# Mutations in a nanobody designed against a Stenotrophomonas CdiI domain protein

The target was a CdiI immunity protein domain-containing protein from Stenotrophomonas.

Target sequence: MDPGVSMDEDVNDYFDMIVGSLSLSFGYCLSQSEDLVREYYRKFTDPIFCSSIGMRVQDHDFFFHEGVLGMALRVQYYLVLKGSPRRDAFIDWRKEFMADGG

Starting nanobody, numbered sequentially along the chain: QLQLVETGGGLVKPGGSLRLSCVVSGFNIRMYLMAWVRQAPGKELEWVSTINAVVNIAYYEDSVRGRFTISTDNAKNTLYLQMSSLKPEDTAVYYCARSVGPDPGNIEYFDPWGQGTQVTVSS

Predicted structure:
Amino acid sequence: MDPGVSMDEDVNDYFDMIVGSLSLSFGYCLSQSEDLVREYYRKFTDPIFCSSIGMRVQDHDFFFHEGVLGMALRVQYYLVLKGSPRRDAFIDWRKEFMADGG
Amino acid sequence: QLQLVETGGGLVKPGGSLRLSCVVSGFNIRMYLMAWVRQAPGKELEWVSTINAVVNIAYYEDSVRGRFTISTDNAKNTLYLQMSSLKPEDTAVYYCARSVGPDPGNIEYFDPWGQGTQVTVSS
Repeated sequence: MDPGVSMDEDVNDYFDMIVGSLSLSFGYCLSQSEDLVREYYRKFTDPIFCSSIGMRVQDHDFFFHEGVLGMALRVQYYLVLKGSPRRDAFIDWRKEFMADGG
Repeated sequence: QLQLVETGGGLVKPGGSLRLSCVVSGFNIRMYLMAWVRQAPGKELEWVSTINAVVNIAYYEDSVRGRFTISTDNAKNTLYLQMSSLKPEDTAVYYCARSVGPDPGNIEYFDPWGQGTQVTVSS
């Protein structure tokens, strides 16, 4: 496995932005947010873990489909709050969050 | 306040090119997915393209793939749509929009929207 310089840099920036968004939105220090994002990636790309909580496994492309804020909100909802795995439950929670905080 | 302003529309002959711009204020386009949607006269809204501005990964509706290119200038907080090989069926009002939903092409989750810019492809 050989890292592409510019593509790896863009992916690293993307995850750093998710970390920053998580800290800004929920008040974690950056090191806590980094640990949460790393744990989310490890757990939610593991098909055994995802099956155990009734969720579909997530892959590389999924993370890009959600955008920075979307991924930060998913980390908080699914990993920290251990919210319902139903897709509509997350969407409803996220709508309330966006309405409260803008 | 959140604001998206489209410009660059106009009249062009078939086979021609146009570049649409969407200047965004009130939020950082790198934090969201950004999209173009169009509405032809008497037709429903049609998703055109979505981009993740951080990793520069783009998604396209089948009929525009290979002819349209979505891009951003993150320093200017601006979204672009480069349209080439234009056809009369591309005639529509083009809107930019922010995606807050889980799918890059699901317009139900787009909010807010710009006012739109008219593109007319005619001989």

All structures and outcomes below came from computational prediction, not from measurements of binding.

## 1. Position 102

Mutating P to N at position 102, in the binder's CDR3, gave a predicted gain. P102 had rested against target R87, whereas N102 contacted target I91 and hydrogen-bonded through its backbone to target E66. Proline lacks an amide hydrogen, so its removal probably freed the backbone to donate this bond. Binder N52 also gained a hydrogen bond to target Y14. This variant became the working design.

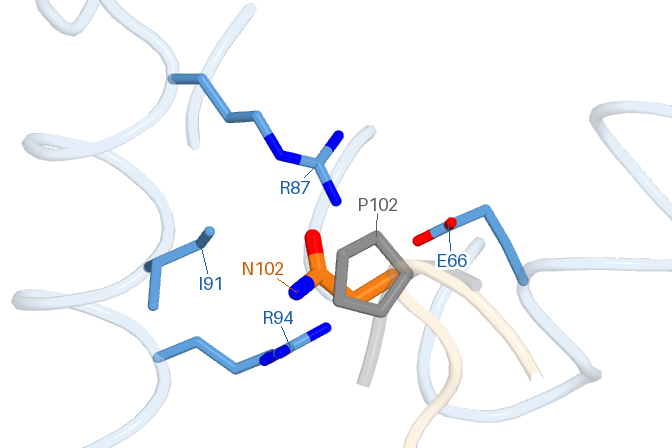
P to N at position 102, with the old side chain in gray, the new one in orange, and target E66, R87, I91 and R94 in blue. In every panel, a dashed line is a polar contact in that particular model; some don't hold up in repeat predictions, and the text doesn't count them.

## 2. Position 55

V to L at position 55, in CDR2, left predicted binding about the same. The longer side chain kept valine's contacts with target Y14 and F64 and also reached target D10, to no evident benefit. The working design retained V55.

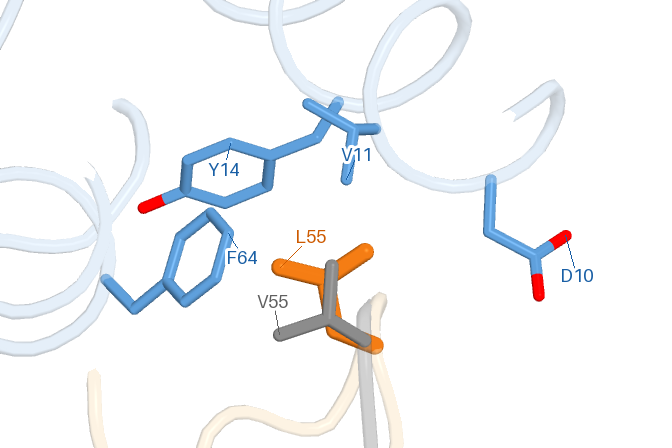
V to L at position 55, beside target D10, V11, Y14 and F64.

## 3. Position 52

With N to Y at position 52, in CDR2, the nanobody was predicted to bind far worse. N52 had hydrogen-bonded to target Y14 and the backbone of target F64, and the variant could not be placed reliably on the target. A bulky ring probably did not fit where the small amide had bridged two partners. N52 was kept.

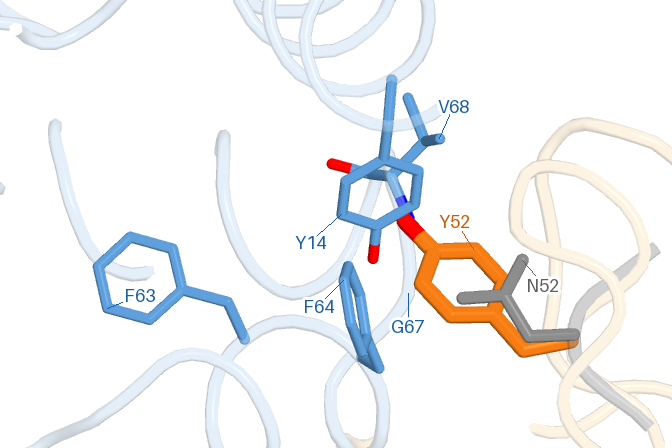
N to Y at position 52, overlaid on the earlier design's pose, with target Y14, F63, F64, G67 and V68.

## 4. Positions 54, 98 and 100

A variant combining V to F at position 54 in CDR2 with R to H at position 98 and V to I at position 100 in CDR3 underperformed badly in silico. Beforehand, V54 had lain against target Y14 and M17, V100 had contacted target R94 and M98, and R98 had grazed target M98. No trustworthy complex emerged afterwards. Enlarging two packed valines may have caused crowding, but no single mutation could be blamed. All three were discarded.

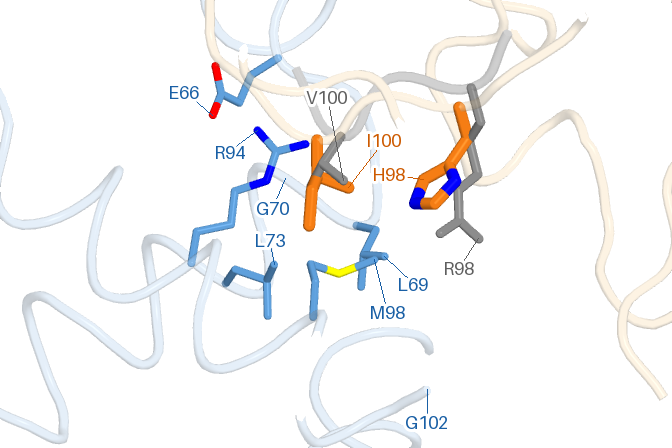
V to I at position 100 and R to H at position 98, near target E66, L69, G70, L73, R94 and M98.

## 5. Position 104

The variant with P to S at position 104, in CDR3, outperformed the working design in silico. P104 had touched target H65, while serine made no lasting target contact. Instead, binder N102 met target H65, and binder D103 gained salt bridges to target R87 and R94. The benefit therefore seemed indirect: without the proline, the loop may have presented its aspartate better to the two arginines. S104 was carried forward.

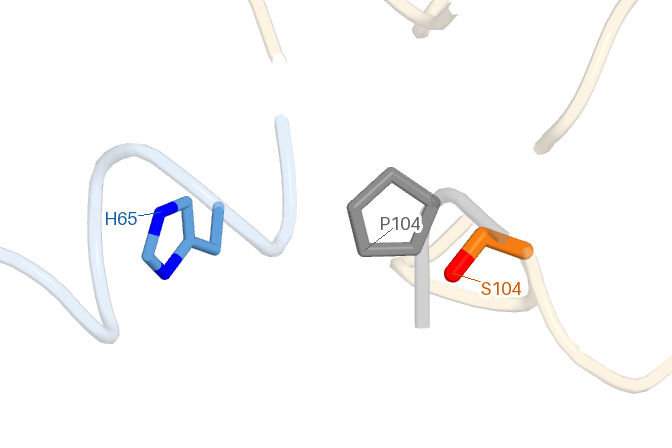
P to S at position 104, with target H65.

## 6. Position 102

Reverting N to P at position 102 caused a large predicted loss. Proline touched target I91 but gave up the contact with target H65 and the backbone hydrogen bond to target E66. Nearby, binder V100 lost its packing against target L69 and R94 and its backbone bond with target G70, which new contacts elsewhere did not offset. This supported a need for a backbone donor or for flexibility at 102, and N102 stayed.

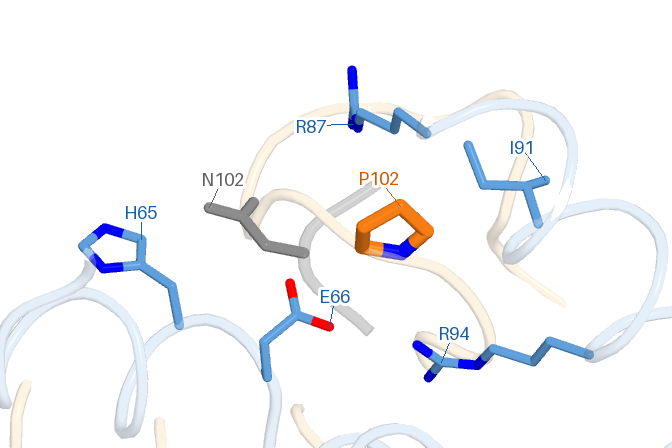
N to P at position 102, among target H65, E66, R87, I91 and R94.

## 7. Position 102

A variant with N to I at position 102 was predicted to bind worse. Isoleucine preserved the backbone bond to target E66 and extended the packing from target H65 to F62 and E66. The surviving bond may explain why it cost less than proline, while a branched, nonpolar side chain perhaps suited these partly polar surroundings less well than asparagine. It was not adopted.

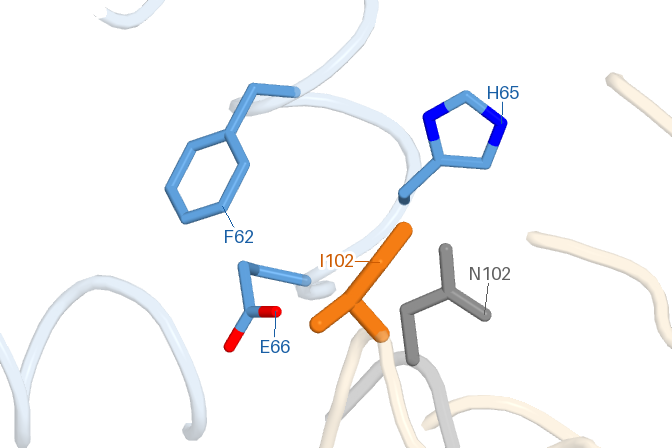
N to I at position 102, next to target F62, H65 and E66.

## 8. Position 55

V to L at position 55, now in a design carrying S104, produced a predicted gain. As in variant 2, leucine added target D10 to the contacts with target Y14 and F64, whose rings offer a plausible surface for an aliphatic side chain. Binder Y59 lost its hydrogen bond to target H65. These contacts did not explain why the two backgrounds responded differently. L55 joined the working design.

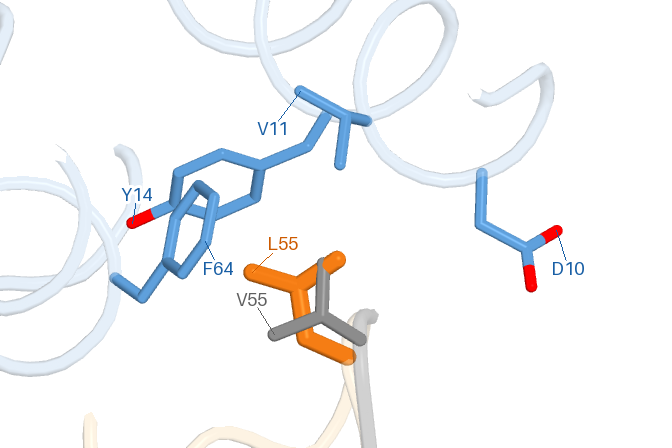
V to L at position 55, shown with target D10, V11, Y14 and F64.

## 9. Position 98

A large predicted loss followed R to T at position 98, at the base of CDR3. Arginine had only brushed target M98, and threonine made no persistent target contact. However, binder N102 lost a backbone hydrogen bond to target R87, suggesting that binder R98 helped to shape the loop. The arginine was retained.

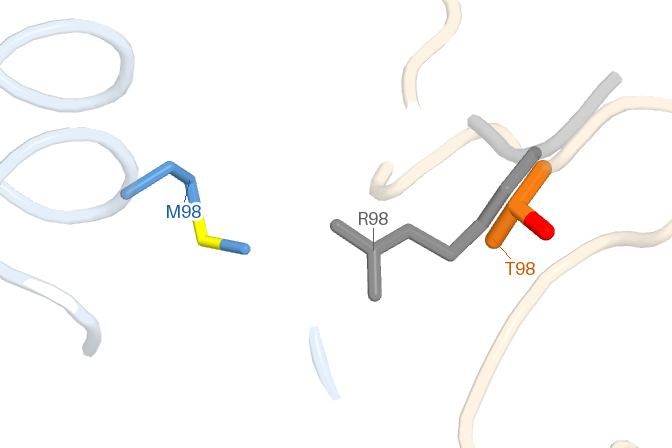
R to T at binder position 98, near target M98.

## 10. Position 52

The variant with N to H at position 52 strongly underperformed in silico. Histidine leaned on target Y14 and bonded to the backbone of target E66, replacing asparagine's hydrogen bonds to target Y14 and F64. Packing between binder L33 and target E66, and between binder I57 and target F64, also disappeared. As with tyrosine, a ring seemed too large for this site, and N52 remained.

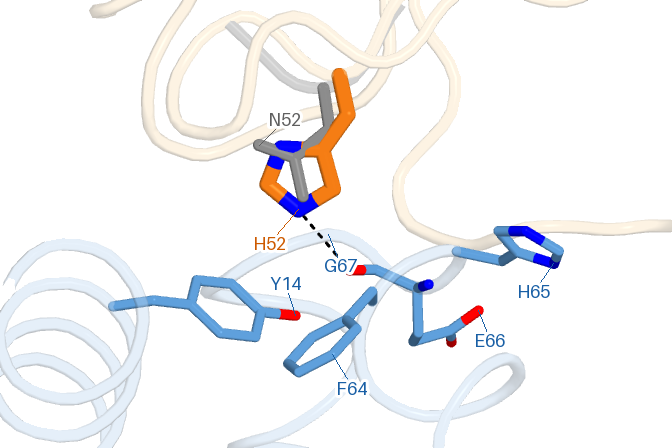
N to H at position 52, with target Y14, F64, H65, E66 and G67.

## 11. Position 32

Y to F at position 32, in CDR1, made no appreciable difference in silico. Phenylalanine stayed against target L69 and additionally touched target M98, so the tyrosine hydroxyl appeared dispensable on this nonpolar patch. The working design was unchanged.

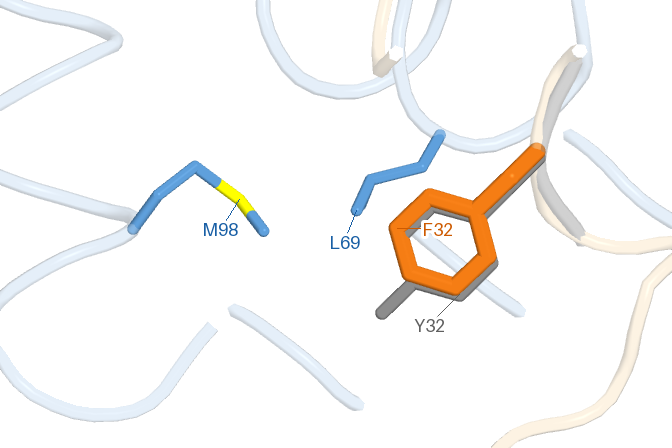
Y to F at position 32, beside target L69 and M98.

## 12. Positions 33, 52 and 57

Together, L to S at position 33 in CDR1, and N to Y at position 52 and I to L at position 57 in CDR2, gave a large predicted loss. L33 had covered target E66 and G67, N52 had bonded to target Y14 and F64, and I57 had contacted target F64 and H65. The new complex was too uncertain to interpret. Y52 had been damaging alone and could have sufficed here. None of the mutations was kept.

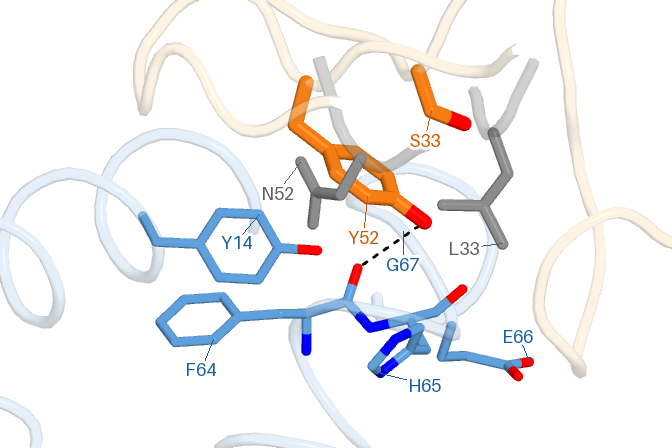
N to Y at position 52 and L to S at position 33, with target Y14, F64, H65, E66 and G67.

## 13. Position 57

On its own, I to L at position 57 was roughly neutral for predicted binding. Leucine held the contact with target F64 but not H65, and binder N102 lost its backbone bond to target R87. Either isomer seemed adequate against the target's phenylalanine ring. I57 stayed in place.

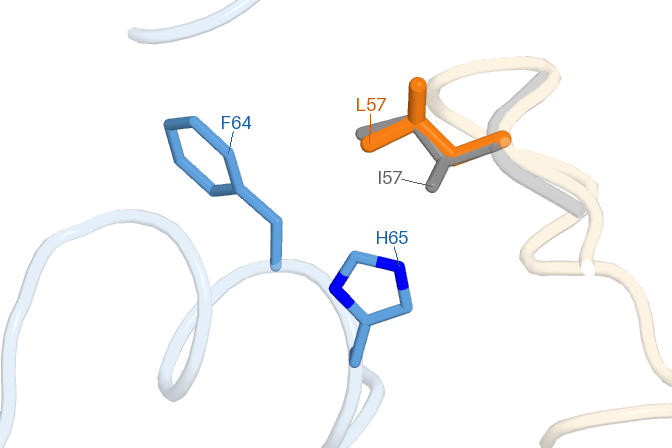
I to L at position 57, next to target F64 and H65.

## 14. Position 32

With Y to W at position 32, the binder was predicted to bind much worse. Tryptophan kept the contact with target L69 and added target M98, just as phenylalanine had without penalty, so the contacts did not explain the loss. The larger indole may have been harder to accommodate. The mutation was dropped.

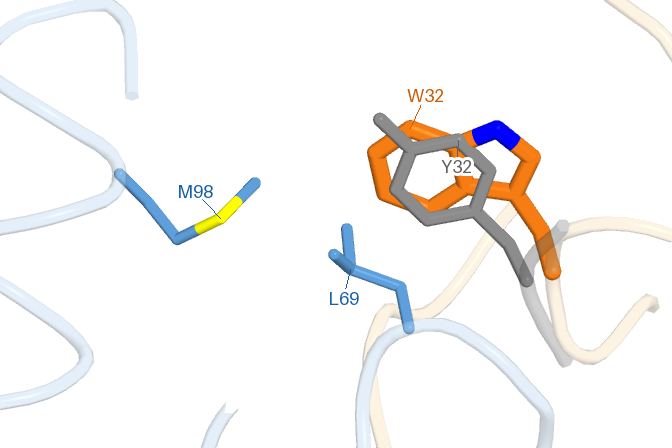
Y to W at position 32, with target L69 and M98.

## 15. Position 100

V to N at position 100 brought a large predicted loss. Valine had nestled against target L69, R94 and M98, with a main-chain hydrogen bond to the backbone of target G70. Asparagine made only a backbone bond to target R94. Binder N102 rearranged its contacts, and binder N52 lost its bond to target Y14. A polar amide was probably a poor match for this largely nonpolar site, and V100 was retained.

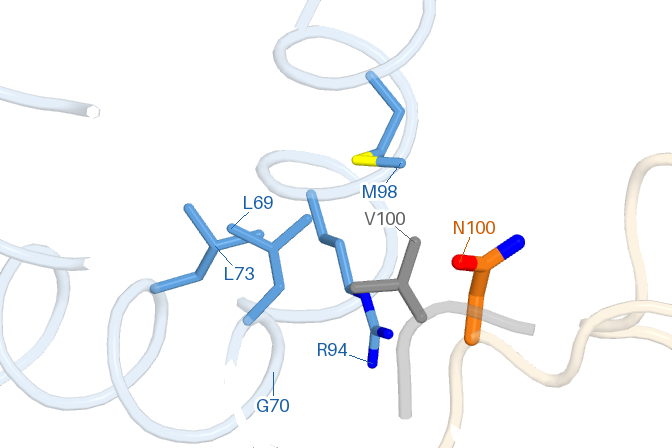
V to N at position 100, among target L69, G70, L73, R94 and M98.

## 16. Position 100

The variant with V to E at position 100 underperformed by a wide margin in silico and was set aside. Of valine's contacts, glutamate kept only target M98, and it formed no salt bridge with target R94. The bonds from binder N52 to target Y14 and from binder N102 to target R87 were lost. Despite the nearby arginine, the site appeared to favor compact hydrophobic packing over charge.

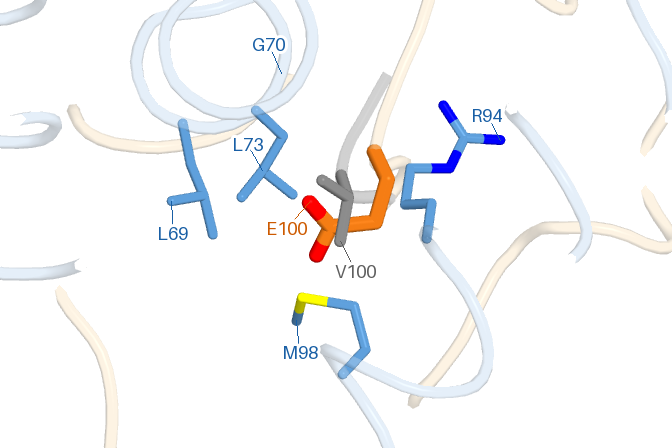
V to E at position 100, with target L69, G70, L73, R94 and M98.

## 17. Position 101

Mutating G to V at position 101, in CDR3, led to a large predicted loss. Glycine had only skimmed target E66 and R94. Valine pressed on target E66 and made a backbone bond to target R74, while the nanobody shifted on the target. Binder L33 left target E66 and G67, binder V100 left target L69, and binder E108 approached the like-charged target D88. The loop probably lacked room for a side chain here, and G101 was kept.

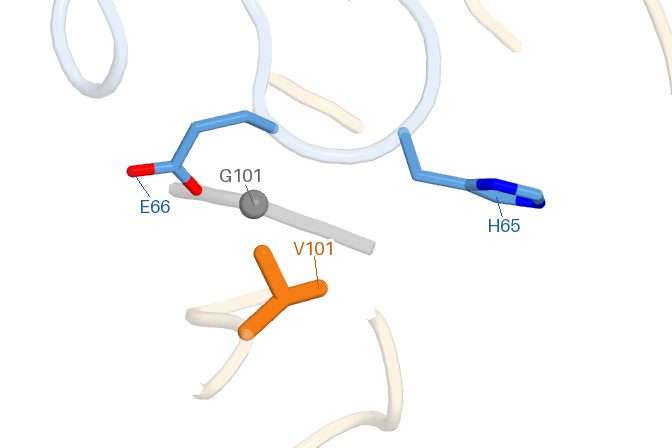
G to V at position 101, with the old binder overlaid on the new pose beside target H65 and E66.

## 18. Position 33

The variant carrying L to F at position 33 was predicted to bind far worse. Phenylalanine contacted target E66 and G67 as leucine had, but in CDR2, binder N52 lost its bond to target Y14, binder L55 left target D10, and binder I57 left target F64. The ring may have lifted that loop away, outweighing new hydrogen bonds to target H65. L33 remained.

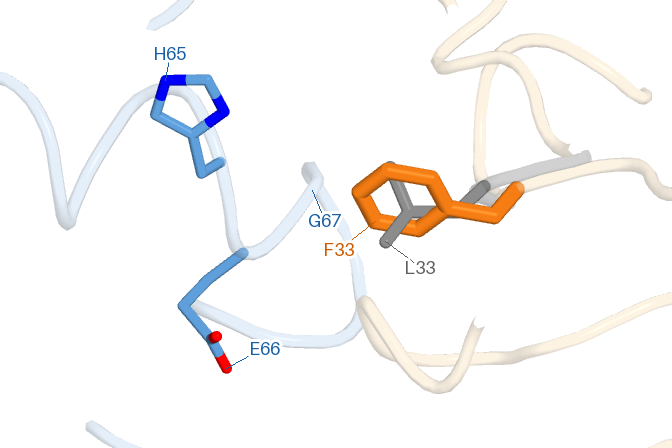
L to F at position 33, near target H65, E66 and G67.

## 19. Positions 32, 105 and 109

Combining Y to F at position 32 in CDR1 with G to P at position 105 and Y to L at position 109 in CDR3 yielded a predicted gain. F32 still lay against target L69, and neither residue at 105 consistently touched the target. L109 kept tyrosine's contact with target I91 but not K95, and binder N102 lost its backbone bond to target R87. The contacts offered no clear explanation. Proline may have stiffened the loop, but no mutation could be credited individually, and F32 alone had been neutral. All three were adopted.

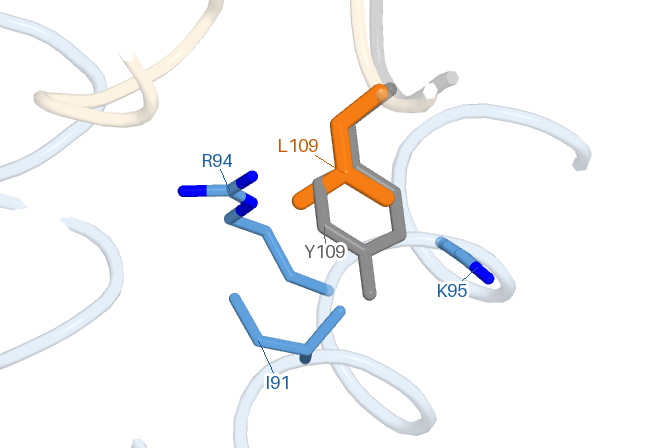
Y to L at position 109, with target I91, R94 and K95.

## Final design and predicted preferences of the target

Variant 19 was the best overall and was predicted to bind far better than the starting nanobody. It carried the new residues F32, L55, N102, S104, P105 and L109.

Final sequence: QLQLVETGGGLVKPGGSLRLSCVVSGFNIRMFLMAWVRQAPGKELEWVSTINAVLNIAYYEDSVRGRFTISTDNAKNTLYLQMSSLKPEDTAVYYCARSVGNDSPNIELFDPWGQGTQVTVSS

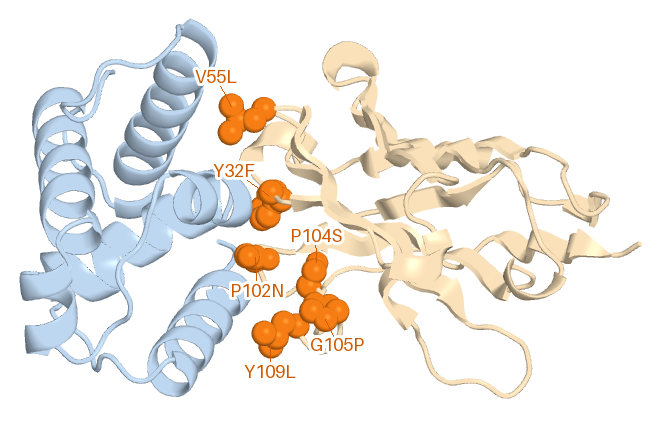
The final complex, with the target in pale blue, the binder in pale orange, and side chains that differ from the start as orange spheres.

The predictions favored a close fit of all three CDRs around target residues 64 to 70. In CDR2, they favored a small amide at 52, bridging target Y14 and the F64 backbone, flanked by aliphatic residues at 54, 55 and 57 against target Y14, M17 and F64. In CDR1, binder M31 paired with the backbone of target L69, and the preferred neighbors were a single aromatic ring at 32 and leucine at 33.

In CDR3, the models favored valine at 100 against target L69, R94 and M98, glycine at 101, and asparagine at 102 with its backbone bonded to target E66. Aspartate at 103 paired with target R87 and R94, apparently helped by serine at 104, and arginine at 98 was preferred to threonine despite little direct contact. The predictions argued against rings at 33 or 52, tryptophan at 32, polar or charged residues at 100, added bulk at 101, isoleucine at 102, and proline at 102 or 104.